# Reviewing nanobody substitutions against a clostridial GreA/GreB domain protein

A loop phenylalanine stands out at this site, lying against CDR1 and CDR2 of the starting nanobody while CDR3 reaches across neighboring strands. The target is a transcription elongation factor GreA/GreB C-terminal domain-containing protein from Clostridia. All structures and binding effects described here are predicted by computation, and none is measured in a laboratory.

Target sequence: MSRAAVSKRIYEMLIKHLTSIKEEKLNVIEKYYPVWTNERSDFQELMDSYIKSIENTIYNEIEVDDNASDACPFVIIGSQVMLKDSYTNKSEEVKIVSPFTEEMSFNVDSASYLSPMGRAFLLKKIEDDIKVETPMGIFQYIIESIEIPPDMF

Starting nanobody: EVQLVESGGGLVQAGGSLRLSCAASGFTLSNYNAYWYRQAPGKEREWVAAINEFDVTSYADSVKGRFTISRDNSKNTVYLQMNSLKPEDTAVYYCNVKPPDYLSSRFQYWGQGTQVTVSS

Predicted complex (target, then binder):
């Protein structure tokens, strides 16, 4: 199976991201989930699955090519994502954010990675058709584009 | 019925303090991000402070170090402690709550506002 090519810049960003997310997982468990609860189990399962998928991508699914695009091929925590609502055909922009940082954006353009929207979009690729179940209903989207903010490099 | 009610506004001398409250009824605040905005006469509404479900906070630069947002989930209430008040803090202060999701523009609640007046 051929590996997808990414730039060295994207590869190094993914390694840095992986380190940061492993640190966040440990810090969050210590601070917010010091005892066993269903919420702790849910958080751990989400983060462990995400970390394993990023590791698999880095070590098994991509190769570095200095001429490859600087585009990250899937949604990660911190991604800026252009979505098309499958029902209305309108496009909207959403940033996937950590709910645990002290200076996170609170505007309408963000989704916590613990929210139904954020969870559904993690690791998804451009043109994926995504069904999101929320307390407010069921929504479907197509990912049109994925952009990594400069501060993640 | 869903309702947000602000209180605690009033007239205060420069350098003084006020504590605003935003009490929610008809829904549970712990599932929402909470915000304070303000609007001075002749100006656009501006964001002041925010707190999420994990009590992570953020502040506009103009109020950092002077204002503190907090919440008490047992009272279903969000607070804004305002210290070292300046005349430029004079505004109507609004409580706003939104889900922690991009759908927040569709599913948010606003209070009616409480007046804060800071005299020199």
């Amino acid at each position: 199976m051929s590996r997808a090519a990414v730039s060295k810049r994207i590869y190094e960003m993914l390694i840095k991201h992986l380190t940061s997310i492993k640190e966040e997982k440990l810090n969050v468990i210590e601070k917010y989930y010091p005892v066993w609860t269903n919420e702790r189990s849910d958080f751990q399962e989400l983060m462990d699955s995400y970390i394993k998928s990023i590791e698999n991508t880095i070590y098994n699914e991509i190769e570095v090519d200095d001429n490859a695009s600087d585009a990250c091929p899937f949604v990660i925590i911190g991604s800026q994502v252009m979505l098309k609502d499958s029902y209305t055909n309108k496009s909207e922009e959403v940033k996937i954010v950590s709910p645990f940082t002290e200076e996170m954006s609170f505007n309408v353009d963000s989704a916590s990675y613990l929210s139904p929207m954020g969870r559904a979009f993690l690791l998804k690729k451009i043109e994926d058709d995504i069904k999101v179940e929320t307390p407010m209903g069921i929504f479907q989207y197509i990912i049109e584009s994925i952009e990594i903010p400069p501060d993640m490099f | 019925e869903v309702q947000l009610v602000e209180s605690g506004g009033g007239l205060v001398q420069a350098g003084g303090s006020l504590r605003l409250s935003c009490a929610a009824s008809g829904f549970t605040l712990s599932n929402y991000n909470a915000y304070w905005y303000r609007q001075a006469p002749g100006k656009e509404r501006e964001w002041v402070a925010a707190i999420n479900e994990f009590d992570v906070t953020s502040y506009a630069d103009s109020v950092k170090g002077r204002f503190t947002i907090s919440r008490d989930n047992s009272k279903n209430t969000v607070y804004l402690q305002m210290n070292s008040l300046k005349p430029e803090d004079t505004a109507v202060y609004y409580c706003n709550v939104k889900p922690p999701d991009y759908l927040s523009s569709r599913f948010q609640y606003w209070g009616q506002g409480t007046q804060v007046t800071v005299s020199s």

Numbering runs sequentially along each chain, without an antibody numbering scheme. Each mutant is made from and compared with the working design, the best one so far. Substitutions are always in the binder.

## Ala50 to Met, Pro99 to Val

Ala50 in CDR2 rests against target Phe106, and Pro99 in CDR3 against target Met136. The pair is computed to be neutral, so the starting design stays.

Met50 finds no steady partner, Val99 only grazes target Met136, and binder Pro100 loses its backbone hydrogen bond to target Ser112. These losses do not explain the unchanged result.

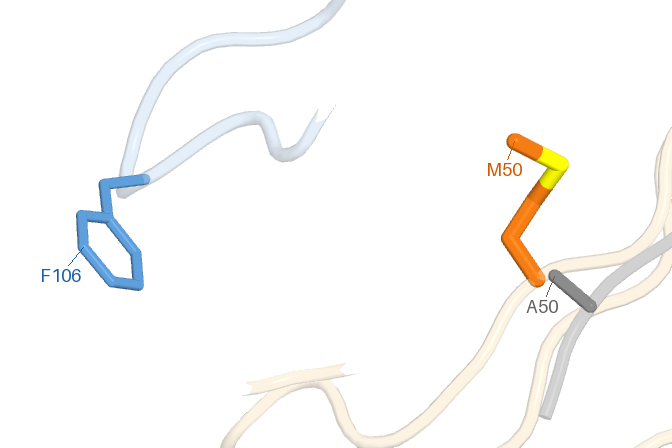
Ala50 to Met beside target Phe106, with the old side chain gray, the new one orange and target residues blue. The close-ups each come from a single predicted structure, whose polar contacts are dashed; only those that persist from model to model count as bonds in the text.

## Ser58 to Gly, Leu103 to Ile, Phe107 to His

Ser58 in CDR2 touches target Phe106. In CDR3, Leu103 meets target Phe139 and Phe107 meets target Met136. This mutant is computed to be favorable and becomes the working design.

Ile103 lies against target Met117 and Tyr141, while His107 spans target Met136 and Phe139. Gly58 makes little contact, but binder Asn33, Tyr35 and Trp47 gather around target Met104 as several contacts with target Phe106 disappear. Removing the serine side chain may let the target loop settle differently, although no substitution can be credited alone.

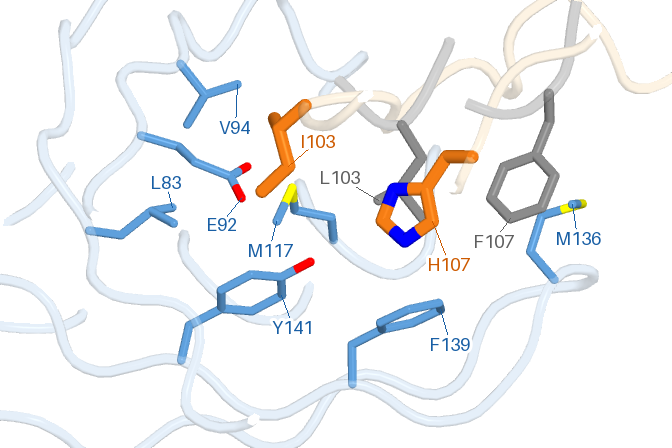
Leu103 to Ile and Phe107 to His near target Met117, Met136, Phe139 and Tyr141.

## Asp55 to Arg, Arg106 to Lys

Asp55 in CDR2 has no steady target contact, and Arg106 in CDR3 now leans on target Phe139. The combination is computed to be favorable, and both substitutions are kept.

Lys106 forms a salt bridge with target Glu92, and binder Tyr102 regains a backbone hydrogen bond to target Ser110. Arg55 has no steady partner, though its positive charge may suit this acidic site. Either substitution could be responsible.

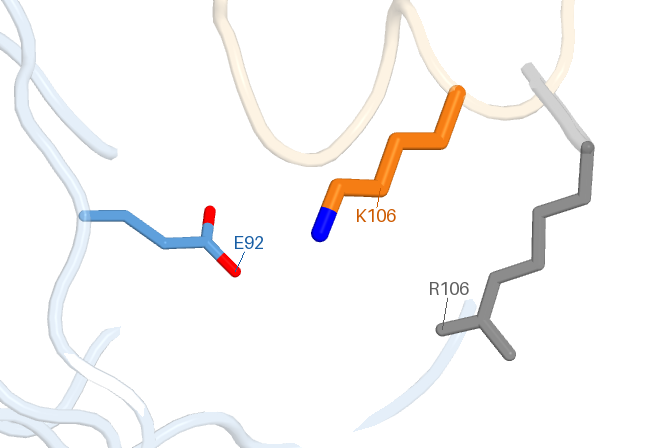
Arg106 to Lys beside target Glu92, with the old binder laid onto the new pose.

## Ile103 to Phe, His107 to Gly

Ile103 sits among target Met117, Val132, Phe139 and Tyr141, and His107 touches target Met136. The computed effect is neutral, and neither substitution is adopted.

Phe103 reaches toward target Leu83, Glu92 and Val94, while binder Tyr102 loses its contacts with the latter two. Gly107 scarcely reaches target Met136. The new ring seems to take over its neighbor's surface for no net gain.

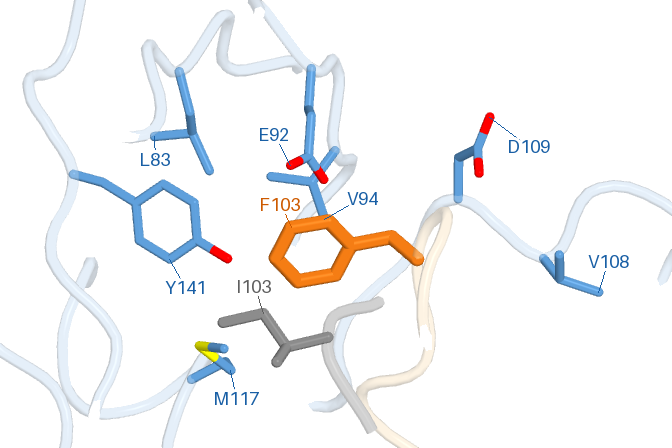
Ile103 to Phe among target Leu83, Glu92, Val94, Met117 and Tyr141, with the old binder laid onto the new pose.

## Arg55 to Gly, Gly58 to Ser, Lys106 to Arg

Arg55 lacks a steady partner, Gly58 brushes target Glu103 and Met104, and Lys106 pairs with target Glu92. Together the substitutions are computed to be strongly unfavorable and are dropped.

The salt bridge disappears, as do the backbone hydrogen bonds from binder Thr57 to target Met104 and from binder Pro100 to target Ser112. Ser58 may crowd the target loop, but its share of the loss is unknown.

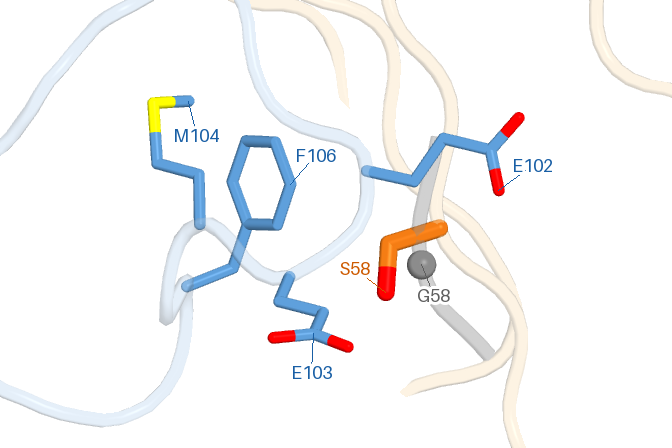
Gly58 to Ser near target Glu102, Glu103, Met104 and Phe106.

## Asn33 to Tyr, Ile51 to Asp, Ser104 to Thr

Asn33 in CDR1 contacts target Met104, which Ile51 in CDR2 only skims. Ser104 in CDR3 lightly touches target Met136. This mutant is computed to be strongly unfavorable and is set aside.

No reliable binding arrangement emerges, so contacts cannot explain the result. Position 51 usually faces the nanobody core, where a charge could disturb the fold.

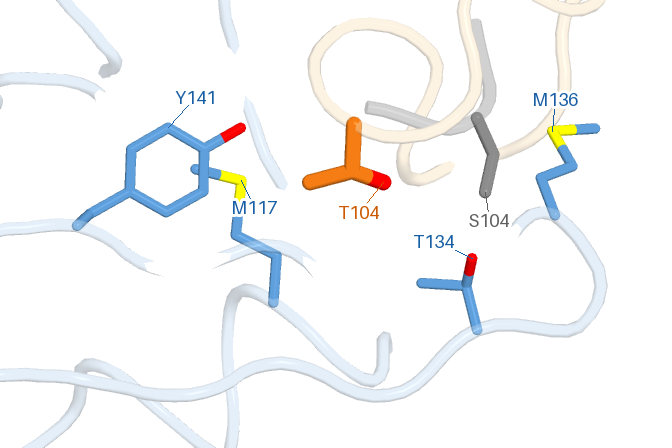
Ser104 to Thr near target Met117, Thr134, Met136 and Tyr141, with the mutant laid onto the earlier design's pose.

## Pro100 to Glu

Pro100 in CDR3 shares a backbone hydrogen bond with target Ser112. Glutamate is computed to be unfavorable, so proline stays.

Glu100 touches target Ser115 but lacks that bond. The rigid proline probably holds the backbone in a shape suited to making it.

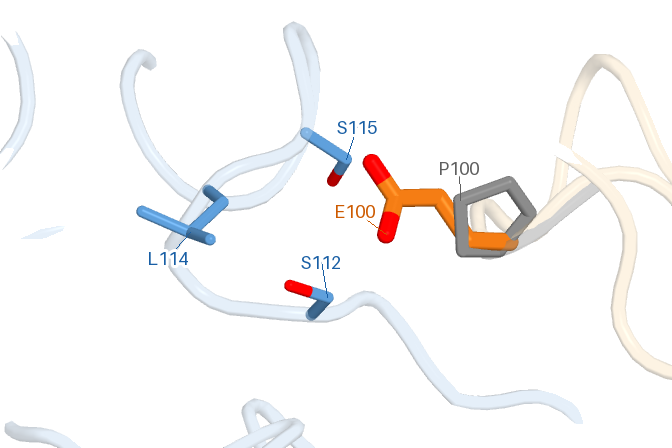
Pro100 to Glu beside target Ser112, Leu114 and Ser115.

## Asp101 to Ile, Tyr102 to Leu

In CDR3, Asp101 lies against target Ser115. Tyr102 hydrogen-bonds to target Glu92, pairs its backbone with target Ser110, and contacts target Val94, Asp109 and Met117. Replacing both is computed to be strongly unfavorable, and the working design stands.

The mutant cannot be placed with confidence. Losing both polar side chains plausibly hurts on this partly polar surface, but their roles are not separated.

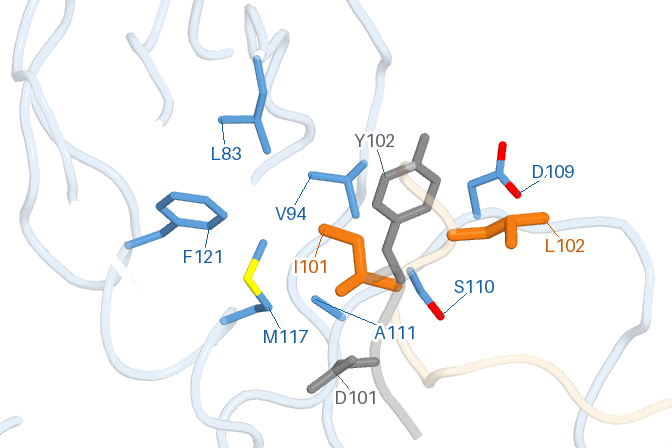
Asp101 to Ile and Tyr102 to Leu near target Val94, Asp109, Ser110 and Met117.

## Asn52 to Leu

Asn52 in CDR2 hydrogen-bonds to the backbone of target Pro99 and touches target Met104. This single substitution is computed to be strongly unfavorable and is discarded.

The modelled complex becomes uncertain. Leucine is similar in size but has no side-chain hydrogen-bond donor, which suggests that polarity matters here.

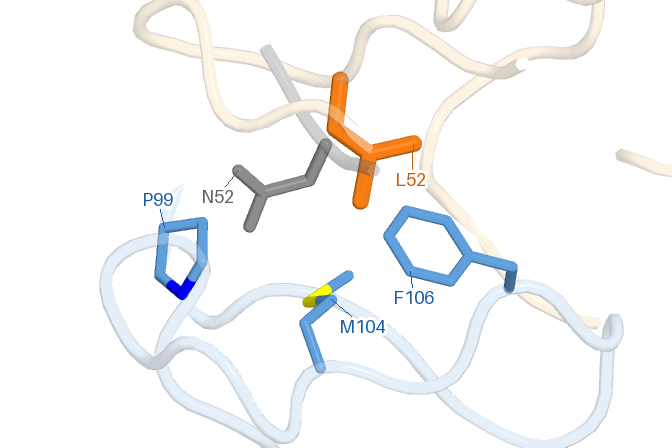
Asn52 to Leu near target Pro99, Met104 and Phe106.

## Asn52 to Thr, Ser104 to Ala

Asn52 again starts against target Pro99 and Met104, with Ser104 at the edge of target Met136. The pair is computed to be strongly unfavorable and is not kept.

Thr52 preserves both interactions, and Ala104 remains marginal. However, binder Trp47 loses target Ser105, and binder Thr57 loses its bond to target Met104. Position 52 may need asparagine's exact geometry as well as a hydrogen bond, though Ala104 could contribute.

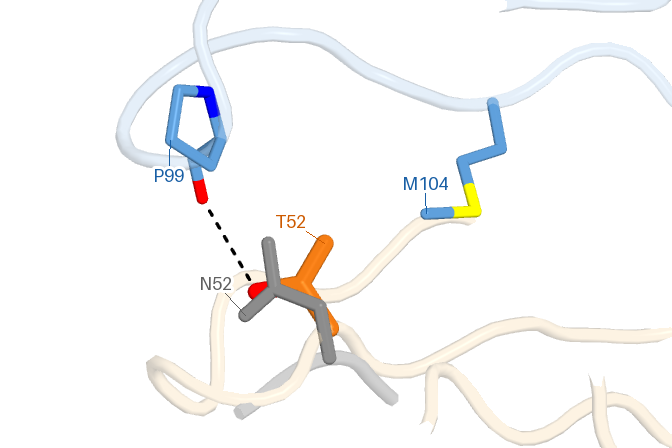
Asn52 to Thr beside target Pro99 and Met104.

## Tyr35 to Phe, Phe54 to Leu, Gly58 to Ala

Tyr35 in CDR1 and Gly58 both graze the loop around target Met104. Phe54 in CDR2 nests among target Tyr32, Pro99, Phe100 and Leu114, with a backbone hydrogen bond to that tyrosine. The set is computed to be strongly unfavorable and is left behind.

Leu54 keeps only target Pro99 and Phe100. Phe35 meets target Phe106, Ala58 meets target Glu102, and binder Thr57 loses its backbone bond. A less filled hydrophobic patch and a displaced loop are both plausible causes.

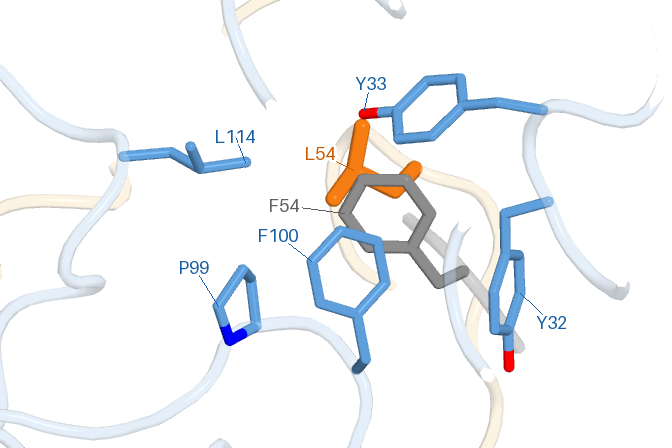
Phe54 to Leu among target Tyr32, Tyr33, Pro99, Phe100 and Leu114.

## Val56 to Ala

Val56 in CDR2 rests on target Phe100. Alanine is computed to be unfavorable, and valine remains.

Ala56 makes only glancing contacts with target Pro99, Glu102 and Met104. A methyl group is probably too short to cover the aromatic ring.

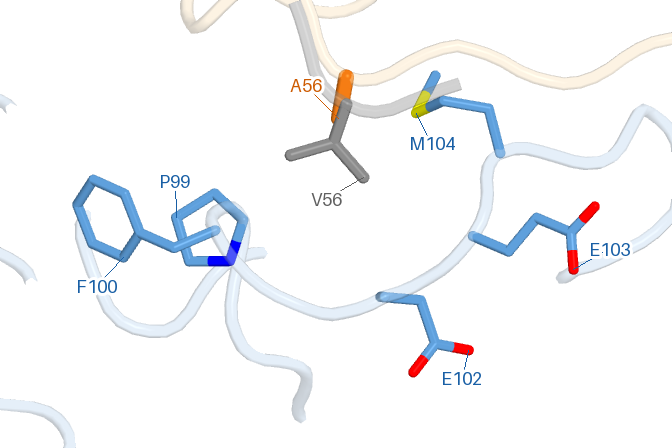
Val56 to Ala near target Pro99, Phe100, Glu102 and Met104.

## Ser104 to Phe

Ser104 in CDR3 hardly reaches target Met136. Phenylalanine is computed to be favorable and joins the working design.

The ring covers target Pro116, Thr134 and Met136, probably burying nonpolar surface that serine leaves open. Farther away, binder Tyr35 gains target Phe106 and Asn107, and framework Tyr37 hydrogen-bonds to that asparagine's backbone. Here the gain traces to one substitution.

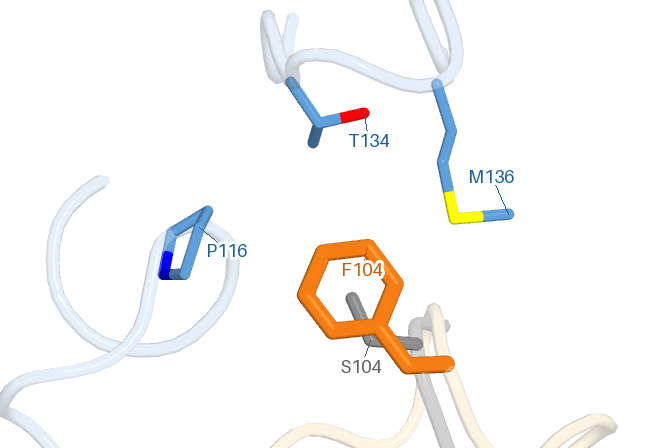
Ser104 to Phe beside target Pro116, Thr134 and Met136.

## Asn33 to Arg, Asn52 to Asp, Gly58 to Leu

Both asparagines contact target Met104, Gly58 brushes it, and Asn52 also bonds to target Pro99. The mutant is computed to be strongly unfavorable and goes no further.

No dependable complex is predicted. Aspartate cannot normally donate a hydrogen bond to a backbone carbonyl, and the two larger side chains may crowd the loop, but the cause is unresolved.

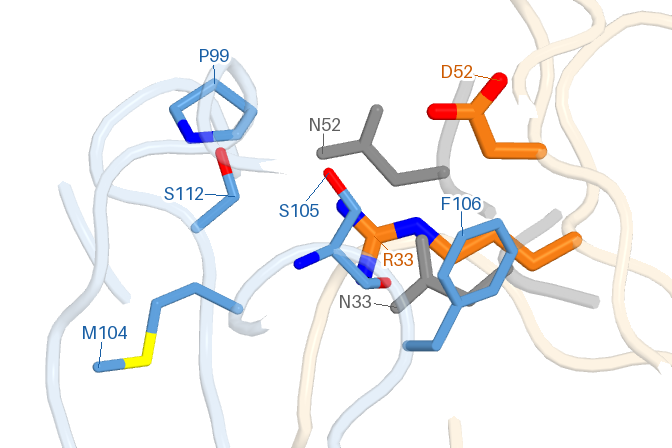
Asn33 to Arg and Asn52 to Asp near target Pro99, Met104, Phe106 and Ser112.

## Tyr35 to Ile, Tyr102 to Lys, Phe104 to Ile

Tyr35 touches target Met104, Phe106 and Asn107. Tyr102 bonds to target Glu92 and Ser110, and Phe104 covers target Pro116, Thr134 and Met136. These substitutions are computed to be unfavorable and are not retained.

Lys102 keeps the backbone bond and forms salt bridges with target Glu92 and Asp109. However, Ile35 has no steady contact, Ile104 misses target Met136, and hydrogen bonds to target Asn107 vanish. The losses apparently outweigh any benefit from the new charge pairs.

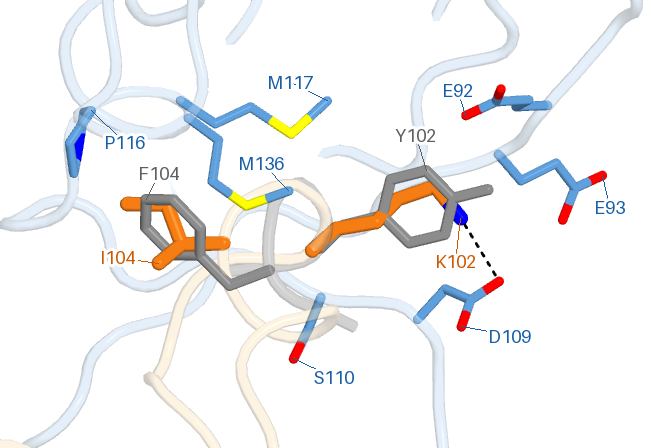
Tyr102 to Lys and Phe104 to Ile near target Glu92, Asp109, Pro116 and Met136.

## Val56 to Phe

Val56 still lies against target Phe100. Phenylalanine is computed to be strongly unfavorable, so valine is kept.

Phe56 spreads over target Tyr32, Phe100, Thr101 and Glu102, but binder Asn33 and Tyr35 lose target Met104. The extra bulk probably shifts the binder on the loop, gaining local contact at the expense of overall fit.

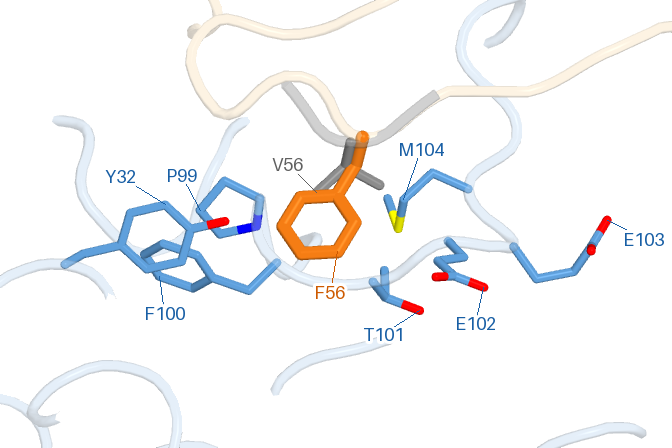
Val56 to Phe among target Tyr32, Phe100, Thr101, Glu102 and Met104.

## The final design and what this target wants

The best design carries Asp55 to Arg, Ser58 to Gly, Leu103 to Ile, Ser104 to Phe, Arg106 to Lys and Phe107 to His. It is computed to be far more favorable than the start, with a confidently predicted interface.

Final nanobody: EVQLVESGGGLVQAGGSLRLSCAASGFTLSNYNAYWYRQAPGKEREWVAAINEFRVTGYADSVKGRFTISRDNSKNTVYLQMNSLKPEDTAVYYCNVKPPDYIFSKHQYWGQGTQVTVSS

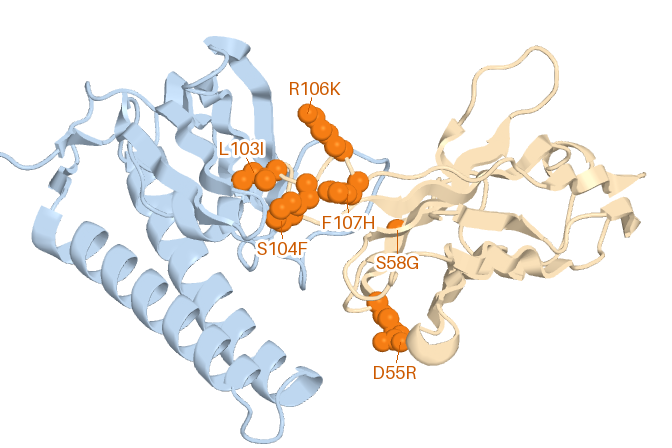
The final complex, with the target pale blue, the binder pale orange and side chains that differ from the start as orange spheres.

Around the target loop bearing Met104 and Phe106, the predictions favor a closely fitted CDR2. Single substitutions support asparagine at binder position 52 and a medium-sized valine at 56. Combined substitutions suggest, less firmly, tyrosine at 35, an aromatic ring at 54 and glycine at 58, which may leave room for binder Thr57 to pair with the target backbone.

In CDR3, the predictions favor proline at 100 and phenylalanine at 104, over target Pro116, Thr134 and Met136. Between them, binder Asp101 and Tyr102 supply hydrogen bonds and Ile103 fills a hydrophobic patch, though none is tested alone. Binder Arg55 and Lys106 help as a pair, but neither holds a steady contact in the final model.

The predictions argue against leucine at 52, glutamate at 100, and shrinking or greatly enlarging residue 56. They also disfavor adding local contacts at the cost of the backbone bonds to target Met104 and Ser112 or the hydrogen bonds around target Asn107.